Mutational analysis of an antibody Fv against a zinc ABC transporter substrate-binding protein

The target was a zinc ABC transporter substrate-binding protein from a Candidatus Rokubacteria bacterium, or possibly one domain of it. The site comprised two helical stretches and an adjoining loop.

Target sequence: MMAPFKGKRVIVDHNMWPYFLTRFGLRQANSIEERPGIPPTPGHLTKLIAMMKEEHITVILSAPWSDQKLAERVAQEAGAKVVPVASAVGAAKGTDTYLDMVDYNVKALAQALR

Starting Fv: VH: EVQLVESGGGLVQPGGSLRLSCAASGFTLSDSAIHWVRQAPGKGLEWVGWIIAFLGLDDYADSVKGRFTISADTSKNTAYLQMNSLRAEDTAVYYCAREQKDLDYWGQGTLVTVSS VL: DIQMTQSPSSLSASVGDRVTITCRASQDIDDDLAWYQQKPGKAPKLLIYSSFIRYSGVPSRFSGSGSGTDFTLTISSLQPEDFATYYCQQDYKSRATFGQGTKVEIK

The predicted pose of the binder on its target:
């Protein structure tokens, strides 16, 4: 439950993670989908990937229920990993309580950020 | 210097096919999106489609979807527009353009004429 | 798709005139709008992006404004080299669309 991730910069798939980021001390550098329900523009994606490479941002947080196809393509090009994390209780299998959700997310982040 | 050069335009019969090239220099296709935009004689600009070669993503205007395909050869730093089942209304000057801050660099255009 | 409607379709003006061109989007597009200038026989050139930001090298007599659905390009003092056709284009959705164009002619 420690903040071994404090100050680490990440990309998010959607702008809906502020509590999660604060809880783990993570800093959002950018997002893939800037506006809810609106696919990103080509120009945004090219700028995002360039920034990830230059600033060595290696993690994209993604909801486990979302289609991760675009996030995986961005990660592959940027030399990063898509980390599926639960954003709410019950959002993924094995996250039925608050403590289960936290344990799920810590394991996912620890594997990606080591 | 960023430069885009289209080629491959010409006269083609309805129902025919044609492939346009967009040779890029001064940047790599691995860094940018490429758009195709066309302009019928005396008419306005019409977006055709785009490709992000390094992500394997593309999209098309409804008027050309299923008939046109955008591709890229990153080893040649060149994008292509394959046009199939051509119709008279496809007659236009075809531009390729780079997207960084909107469409900031355009080629000179290549004319495609679809006529019997 | 988002439809972009420009007005007027053409106008006649003299050197020194203030020229205003409008563009209306079929839905709210925030400030994700670009303006292009095109001279006969030439490719378009980017003038304005993000509704109000001039592209590098664009003279200060060109300005853009607006957000939501209504946008304006203004040329504060028309110069001989400004007689051209102007297009707006939305950059809100990945499937870009252009307005029909506004031709600015010498009176």
């Amino acid at each position: 439950m420690m903040a071994p991730f404090k100050g680490k910069r990440v990309i998010v798939d959607h702008n809906m993670w502020p509590y999660f980021l604060t809880r783990f001390g993570l800093r959002q550098a950018n997002s893939i989908e800037e506006r809810p329900g609106i696919p990103p523009t080509p120009g945004h994606l090219t700028k995002l990937i360039a920034m990830m490479k230059e600033e060595h941002i290696t993690v994209i947080l993604s909801a486990p229920w979302s289609d991760q196809k675009l996030a995986e393509r961005v990660a592959q090009e940027a030399g990063a990993k898509v980390v599926p994390v639960a954003s709410a209780v019950g959002a993924a299998k094995g996250t039925d309580t608050y403590l289960d959700m936290v344990d799920y997310n810590v394991k996912a982040l620890a594997q990606a950020l080591r | 210097e960023v430069q885009l050069v289209e080629s491959g335009g010409g006269l083609v019969q309805p129902g025919g096919s044609l492939r346009l090239s967009c040779a890029a220099s001064g940047f790599t296709l691995s860094d940018s999106a490429i758009h195709w935009v066309r302009q019928a004689p005396g008419k306005g600009l019409e977006w055709v489609g785009w490709i992000i070669a390094f992500l394997g993503l593309d999209d098309y205007a409804d008027s050309v979807k299923g008939r046109f395909t955008i591709s890229a050869d990153t080893s040649k730093n060149t994008a292509y527009l394959q046009m199939n089942s051509l119709r008279a209304e496809d007659t236009a000057v075809y531009y390729c353009a780079r997207e960084q801050k909107d469409l900031d660099y355009w080629g000179q255009g290549t004319l495609v004429t679809v006529s019997s | 798709d988002i439809q972009m409607t420009q007005s007027p379709s053409s106008l006649s003006a003299s050197v020194g005139d203030r020229v205003t061109i409008t563009c209306r989007a079929s839905q709210d597009i925030d400030d994700d709008l670009a303006w292009y200038q095109q001279k006969p026989g030439k490719a378009p050139k980017l003038l304005i992006y993000s509704s109000f930001i001039r592209y590098s090298g664009v003279p200060s007599r060109f300005s853009g404004s607006g957000s939501g659905t209504d946008f304006t390009l203004t040329i504060s003092s028309l110069q001989p080299e400004d007689f051209a056709t102007y297009y707006c284009q939305q950059d809100y959705k990945s499937r870009a669309t252009f307005g029909q164009g506004t031709k600015v002619e010498i009176k």

Numbering ran sequentially along each chain rather than by an antibody scheme. The target loop contributed Arg35 and Ile38 through Thr41, and the helical stretches spanned Pro42 to Ile49 and Leu70 to Glu77. All structures and binding effects were computational estimates that would require testing by experiment. Each step mutated the working design, the best sequence up to that point.

Step 1. Heavy-chain A33Q + W50F and light-chain Y92Q were made in the starting Fv, which had no reliable placement on the target and thus no assignable contacts. The mutations were predicted to be harmful. The variant could not be placed either, leaving no structural explanation, and was discarded.

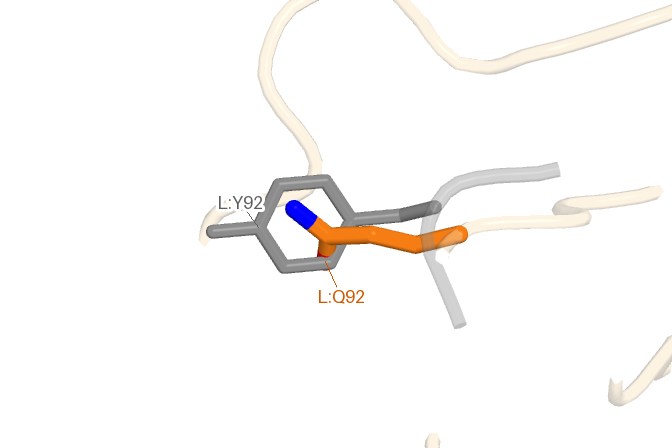
Light-chain Y92Q, with the old binder laid onto the new pose and no target residue near enough to draw; close-ups show old side chains in gray, new ones in orange and target residues in blue. Here and below, any dashes link polar atoms that lie close in one sampled model; some don't hold up in repeat predictions, and the text doesn't count them.

Step 2. Heavy-chain F54K + Q100N replaced two other residues of the starting Fv, again with no known partners. The modelled interface improved greatly, and this became the working design. In the now defined pose, Lys54 lay against target Glu77, although near the like-charged target Lys53, and the Asn100 backbone hydrogen-bonded to target Lys47. A polar residue may have suited this charged patch better than phenylalanine, but neither mutation was tested alone.

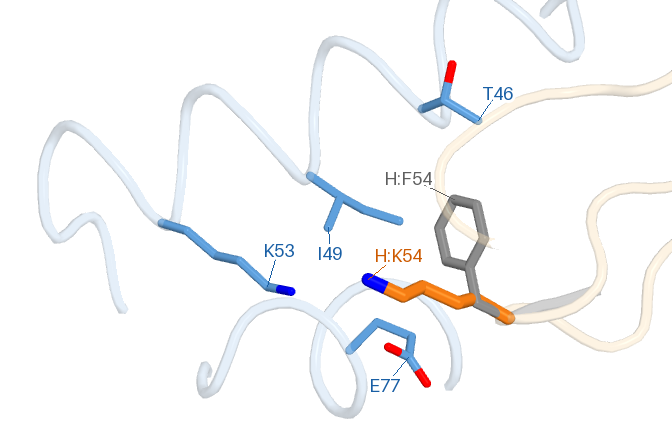
Heavy-chain F54K with target Thr46, Ile49, Lys53 and Glu77.

Step 3. Heavy-chain A33L + N100Q enlarged Ala33, which rested on target Pro42, and Asn100, the backbone partner of target Lys47. By the model, the variant was less likely to bind, and it was dropped. Leu33 still met Pro42, but Gln100 only grazed Lys47. Elsewhere in the heavy chain, Ile52 lost target Leu45, Glu99 lost target Gly43, and Asp31 approached the like-charged target Glu77. Added bulk may have displaced the neighboring loops.

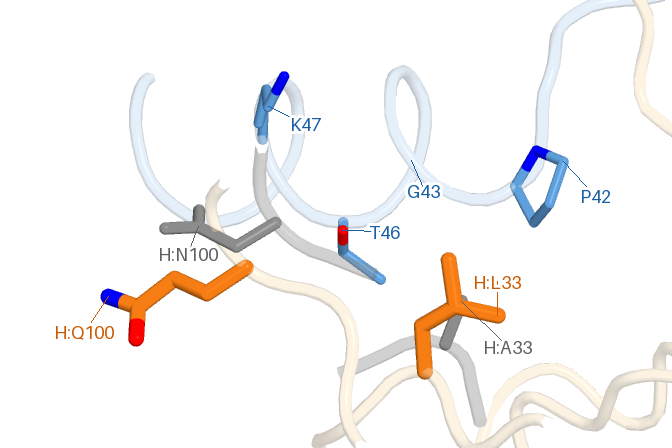
Heavy-chain A33L + N100Q with target Pro42, Gly43, Thr46 and Lys47.

Step 4. Heavy-chain W50S was combined with light-chain D32Y + Y92K. Trp50 had lain against target Pro42, Asp32 had formed a salt bridge with target Arg35, and Tyr92 had contacted target Ile38 and Arg35, with a backbone hydrogen bond to the latter. The set was predicted to diminish binding sharply and was rejected. No dependable pose remained, plausibly because aromatic packing was removed and the surface facing Arg35 became more positive.

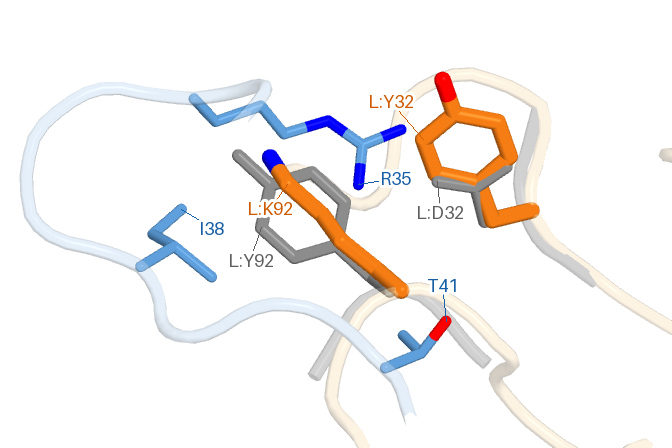
Light-chain D32Y + Y92K, laid onto the earlier design's pose, with target Arg35, Ile38 and Thr41.

Step 5. Light-chain Y92F removed the hydroxyl from the ring lying against target Arg35 and Ile38. The mutation was predicted to be harmless, though it was not adopted. Phe92 kept both packing partners without the backbone hydrogen bond, suggesting that neither that bond nor the hydroxyl mattered much.

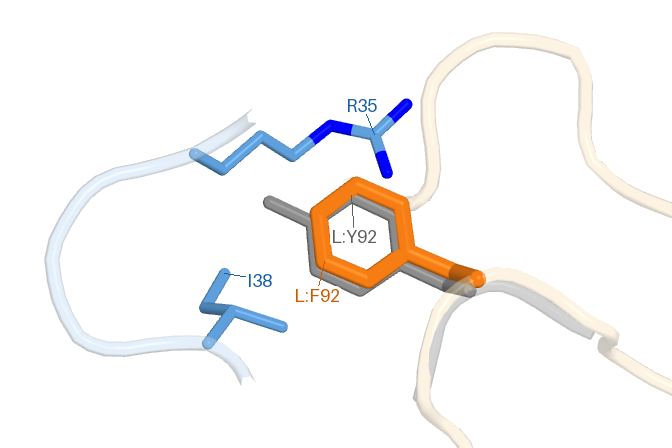
Light-chain Y92F with target Arg35 and Ile38.

Step 6. Heavy-chain L55I + N100D altered Leu55, which touched target Leu45, Ile49, Arg73 and Glu77 and made a backbone hydrogen bond to Arg73, and Asn100, bonded to target Lys47. The modelled interface was about as good as before, and the working design stood. Ile55 gave up Leu45 and the hydrogen bond, while Asp100 kept the bond to Lys47. The similarly sized replacements apparently preserved enough of the fit.

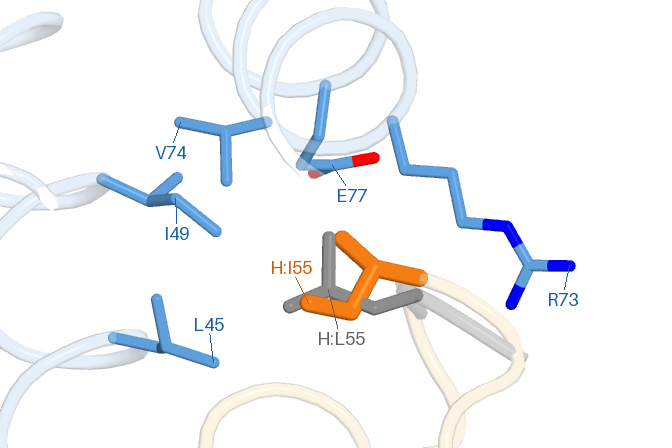
Heavy-chain L55I with target Leu45, Ile49, Arg73, Val74 and Glu77.

Step 7. In heavy-chain I52L + E99D, the original Ile52 sat against target Pro42, Leu45 and Thr46, and Glu99 contacted target Gly43 and hydrogen-bonded to its backbone. Predicted binding hardly changed, and neither mutation was kept. Leu52 held the same partners, the shorter Asp99 merely brushed Pro42 and Gly43, and heavy-chain Leu55 gained target Val74. The Gly43 bond seemed dispensable, or was offset by the new packing.

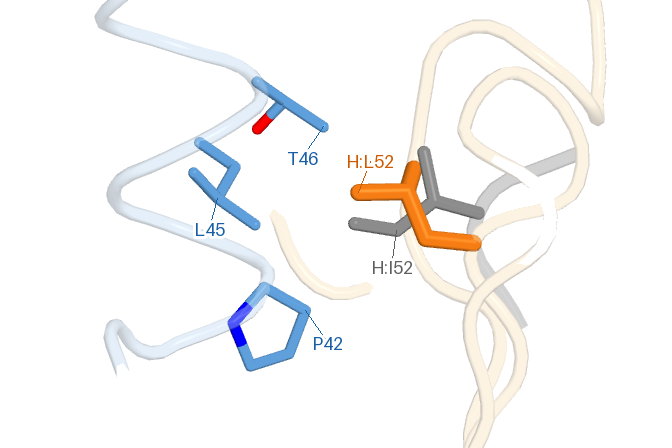
Heavy-chain I52L with target Pro42, Leu45 and Thr46.

Step 8. Heavy-chain K54S replaced the lysine that touched target Glu77 and lay close to target Lys53. It was predicted to boost binding and entered the working design. Ser54 retained the Glu77 contact, and relief of repulsion between the lysines was the likely benefit, even though heavy-chain Asp31 now sat near the similarly charged Glu77.

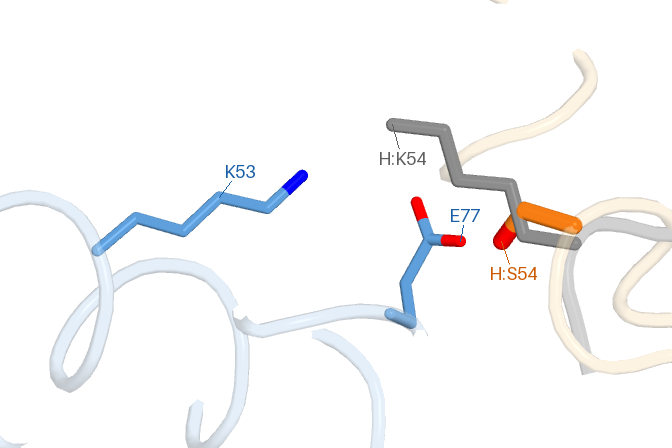
Heavy-chain K54S with target Lys53 and Glu77.

Step 9. Heavy-chain S54I + light-chain S94T changed the serine on target Glu77 and another that skimmed target Pro40, Thr41 and Pro42. The modelled interface deteriorated markedly, so both serines stayed. Ile54 still met Glu77, Thr94 settled against target Pro39 and Pro42, and heavy-chain Leu57 lost target Arg73. A branched hydrophobic residue may have been ill suited to the charges around position 54, although the two effects were not separated.

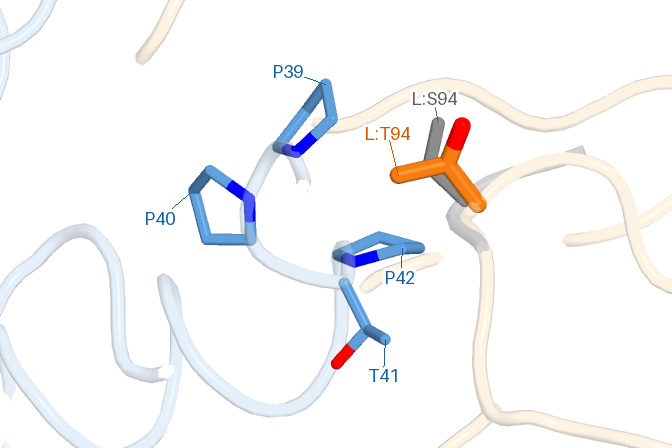
Light-chain S94T with target Pro39, Pro40, Thr41 and Pro42.

Step 10. Heavy-chain L57V shortened a side chain lying against target Arg73. The model judged the variant less likely to bind, and leucine was retained. Val57 still touched Arg73, so no lost partner explained the result; leucine's longer reach may have covered the arginine's aliphatic stem better.

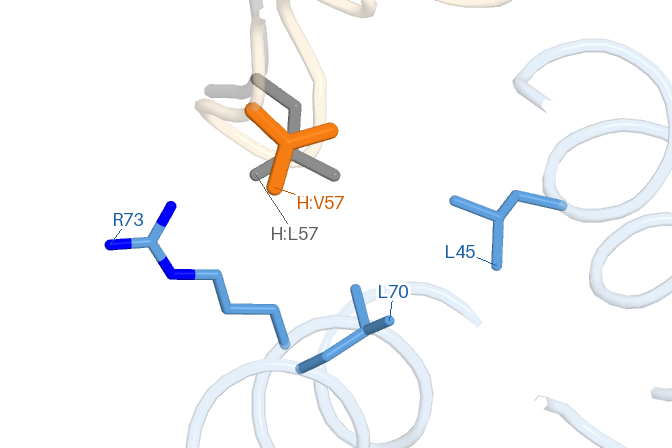
Heavy-chain L57V with target Leu45, Leu70 and Arg73.

Step 11. Heavy-chain I52L was joined with light-chain Y92F + S94T. On the target, Ile52 had contacted Pro42, Leu45 and Thr46, Tyr92 had met Arg35 and Ile38, and Ser94 had grazed Pro40 through Pro42. The combination was predicted to be neutral and was not carried forward. Leu52 lost Leu45, Phe92 lost Ile38, and Thr94 reached target Pro39. Heavy-chain Leu55 gained target Val74, while heavy-chain Leu57 and Glu99 lost their packing against target Arg73 and Gly43, respectively. Gains and losses may have balanced, and the tolerance of Thr94 here pointed toward Ile54 as the liability in step 9.

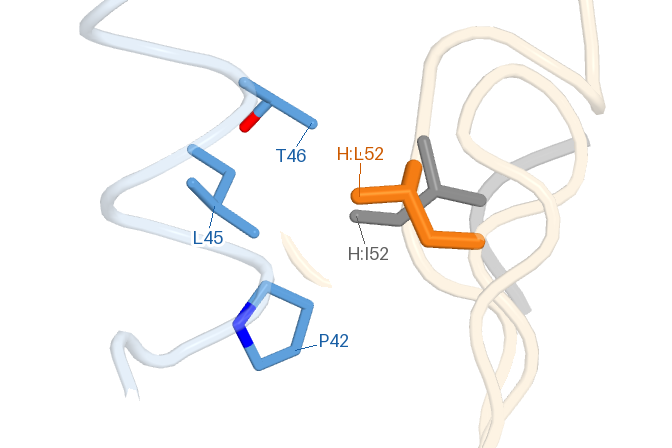
Heavy-chain I52L beside target Pro42, Leu45 and Thr46.

Step 12. Heavy-chain D31N + L55P accompanied light-chain Y92R. Asp31 had been near target Glu77, Leu55 had bridged both helical stretches, and Tyr92 had rested on target Arg35 and Ile38. Predicted to be very harmful, the set was discarded. The Fv could no longer be placed reliably. Proline could have distorted the loop and removed leucine's packing, and Arg92 could have repelled Arg35, but no single cause was isolated.

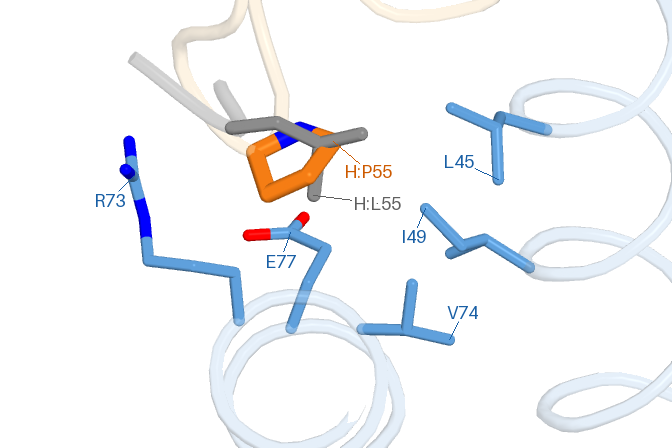
Heavy-chain L55P with target Leu45, Ile49, Arg73, Val74 and Glu77.

Step 13. Heavy-chain A33L + light-chain D91L replaced the alanine on target Pro42 and an aspartate in marginal contact with target Thr41. The pair was predicted to diminish binding greatly and was rejected. Neither leucine found a new partner, and heavy-chain Ile52 and Glu99 lost their packing against target Leu45 and Gly43. The same losses in step 3 suggested that Leu33 acted as a wedge, though D91L may have added to the cost.

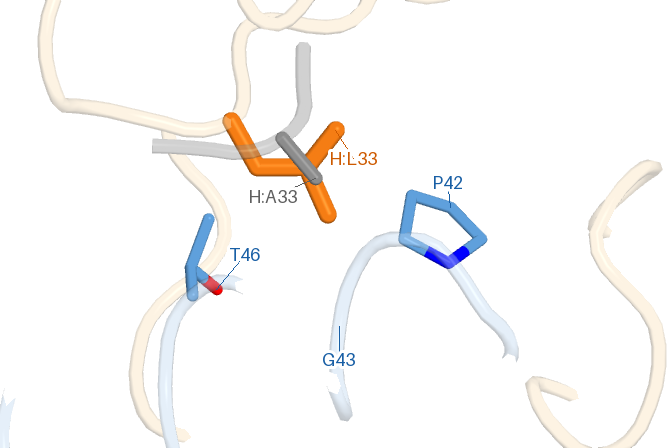
Heavy-chain A33L with target Pro42, Gly43 and Thr46.

Step 14. Heavy-chain E99D was combined with light-chain Y92F + K93T. Glu99 had hydrogen-bonded to target Gly43, Tyr92 had contacted target Arg35 and Ile38, and Lys93 had lightly touched target Ile38 and Thr41. Together the mutations were predicted to be helpful, and all joined the working design. Asp99 lost the bond and only skimmed target Pro42, Gly43 and Thr46, while Phe92 and Thr93 kept their predecessors' contacts, so the contacts did not explain the gain. Because E99D and Y92F had appeared in neutral variants, removal of a positive charge near the Arg35 loop was a plausible but unproven cause.

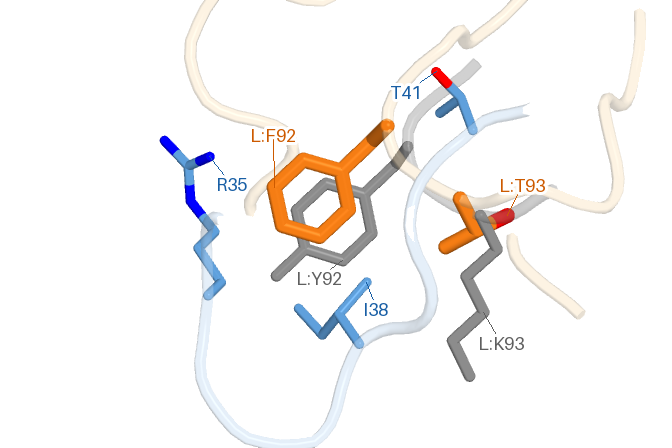
Light-chain Y92F + K93T with target Arg35, Ile38 and Thr41.

Step 15. Light-chain F52D replaced a phenylalanine that had no persistent contact with the target. By the model, binding was about equally likely, and the mutation was not kept. Asp52 also lacked a steady partner, which probably explained the indifference.

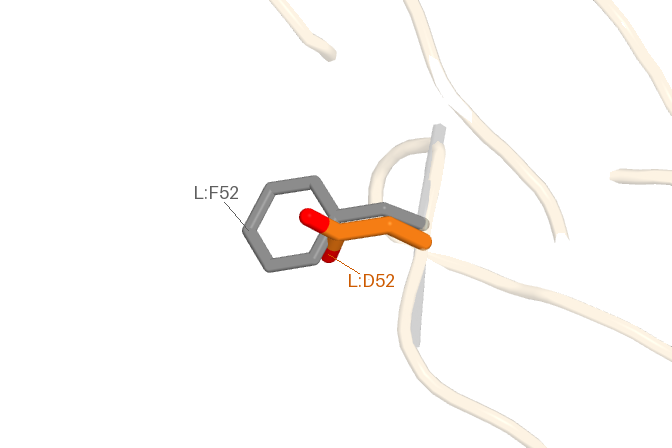
Light-chain F52D, with no target residue near enough to draw.

The best design overall came from step 14 and carried heavy-chain F54S + E99D + Q100N and light-chain Y92F + K93T. By the model it was far more likely to bind than the starting Fv, although its interface was predicted with only moderate confidence.

Final Fv: VH: EVQLVESGGGLVQPGGSLRLSCAASGFTLSDSAIHWVRQAPGKGLEWVGWIIASLGLDDYADSVKGRFTISADTSKNTAYLQMNSLRAEDTAVYYCARDNKDLDYWGQGTLVTVSS VL: DIQMTQSPSSLSASVGDRVTITCRASQDIDDDLAWYQQKPGKAPKLLIYSSFIRYSGVPSRFSGSGSGTDFTLTISSLQPEDFATYYCQQDFTSRATFGQGTKVEIK

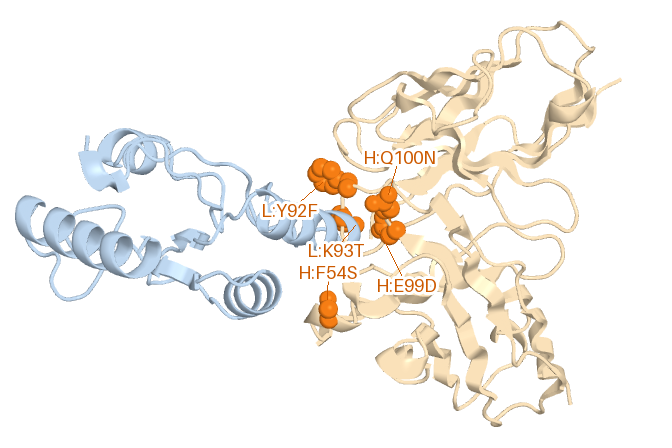
The final complex, with the target in pale blue, the binder in pale orange and side chains differing from the start as orange spheres.

The predictions favored a largely hydrophobic heavy-chain surface against the target helices. Ala33 and Trp50 met target Pro42, Ile52 covered target Pro42, Leu45 and Thr46, and Leu55 reached across to both helices. Target Arg73 was held by Leu57 and by backbone hydrogen bonds from Leu55 and Gly56. Leucine and isoleucine appeared interchangeable at heavy-chain positions 52 and 55, whereas 57 preferred leucine to valine. Position 54, beside target Lys53 and Glu77, did best with a small, uncharged, polar serine.

At the target loop, the predictions favored an aromatic ring at light-chain position 92 against Arg35 and Ile38, and a light-chain carboxylate paired with Arg35, supplied by Asp32 earlier and Asp30 in the final model. They argued against lysine at heavy-chain 54 and, on the less certain evidence of combined mutations, against large hydrophobic residues there, added bulk at heavy-chain 33, loss of heavy-chain Trp50, proline at heavy-chain 55 and positive charge facing target Arg35.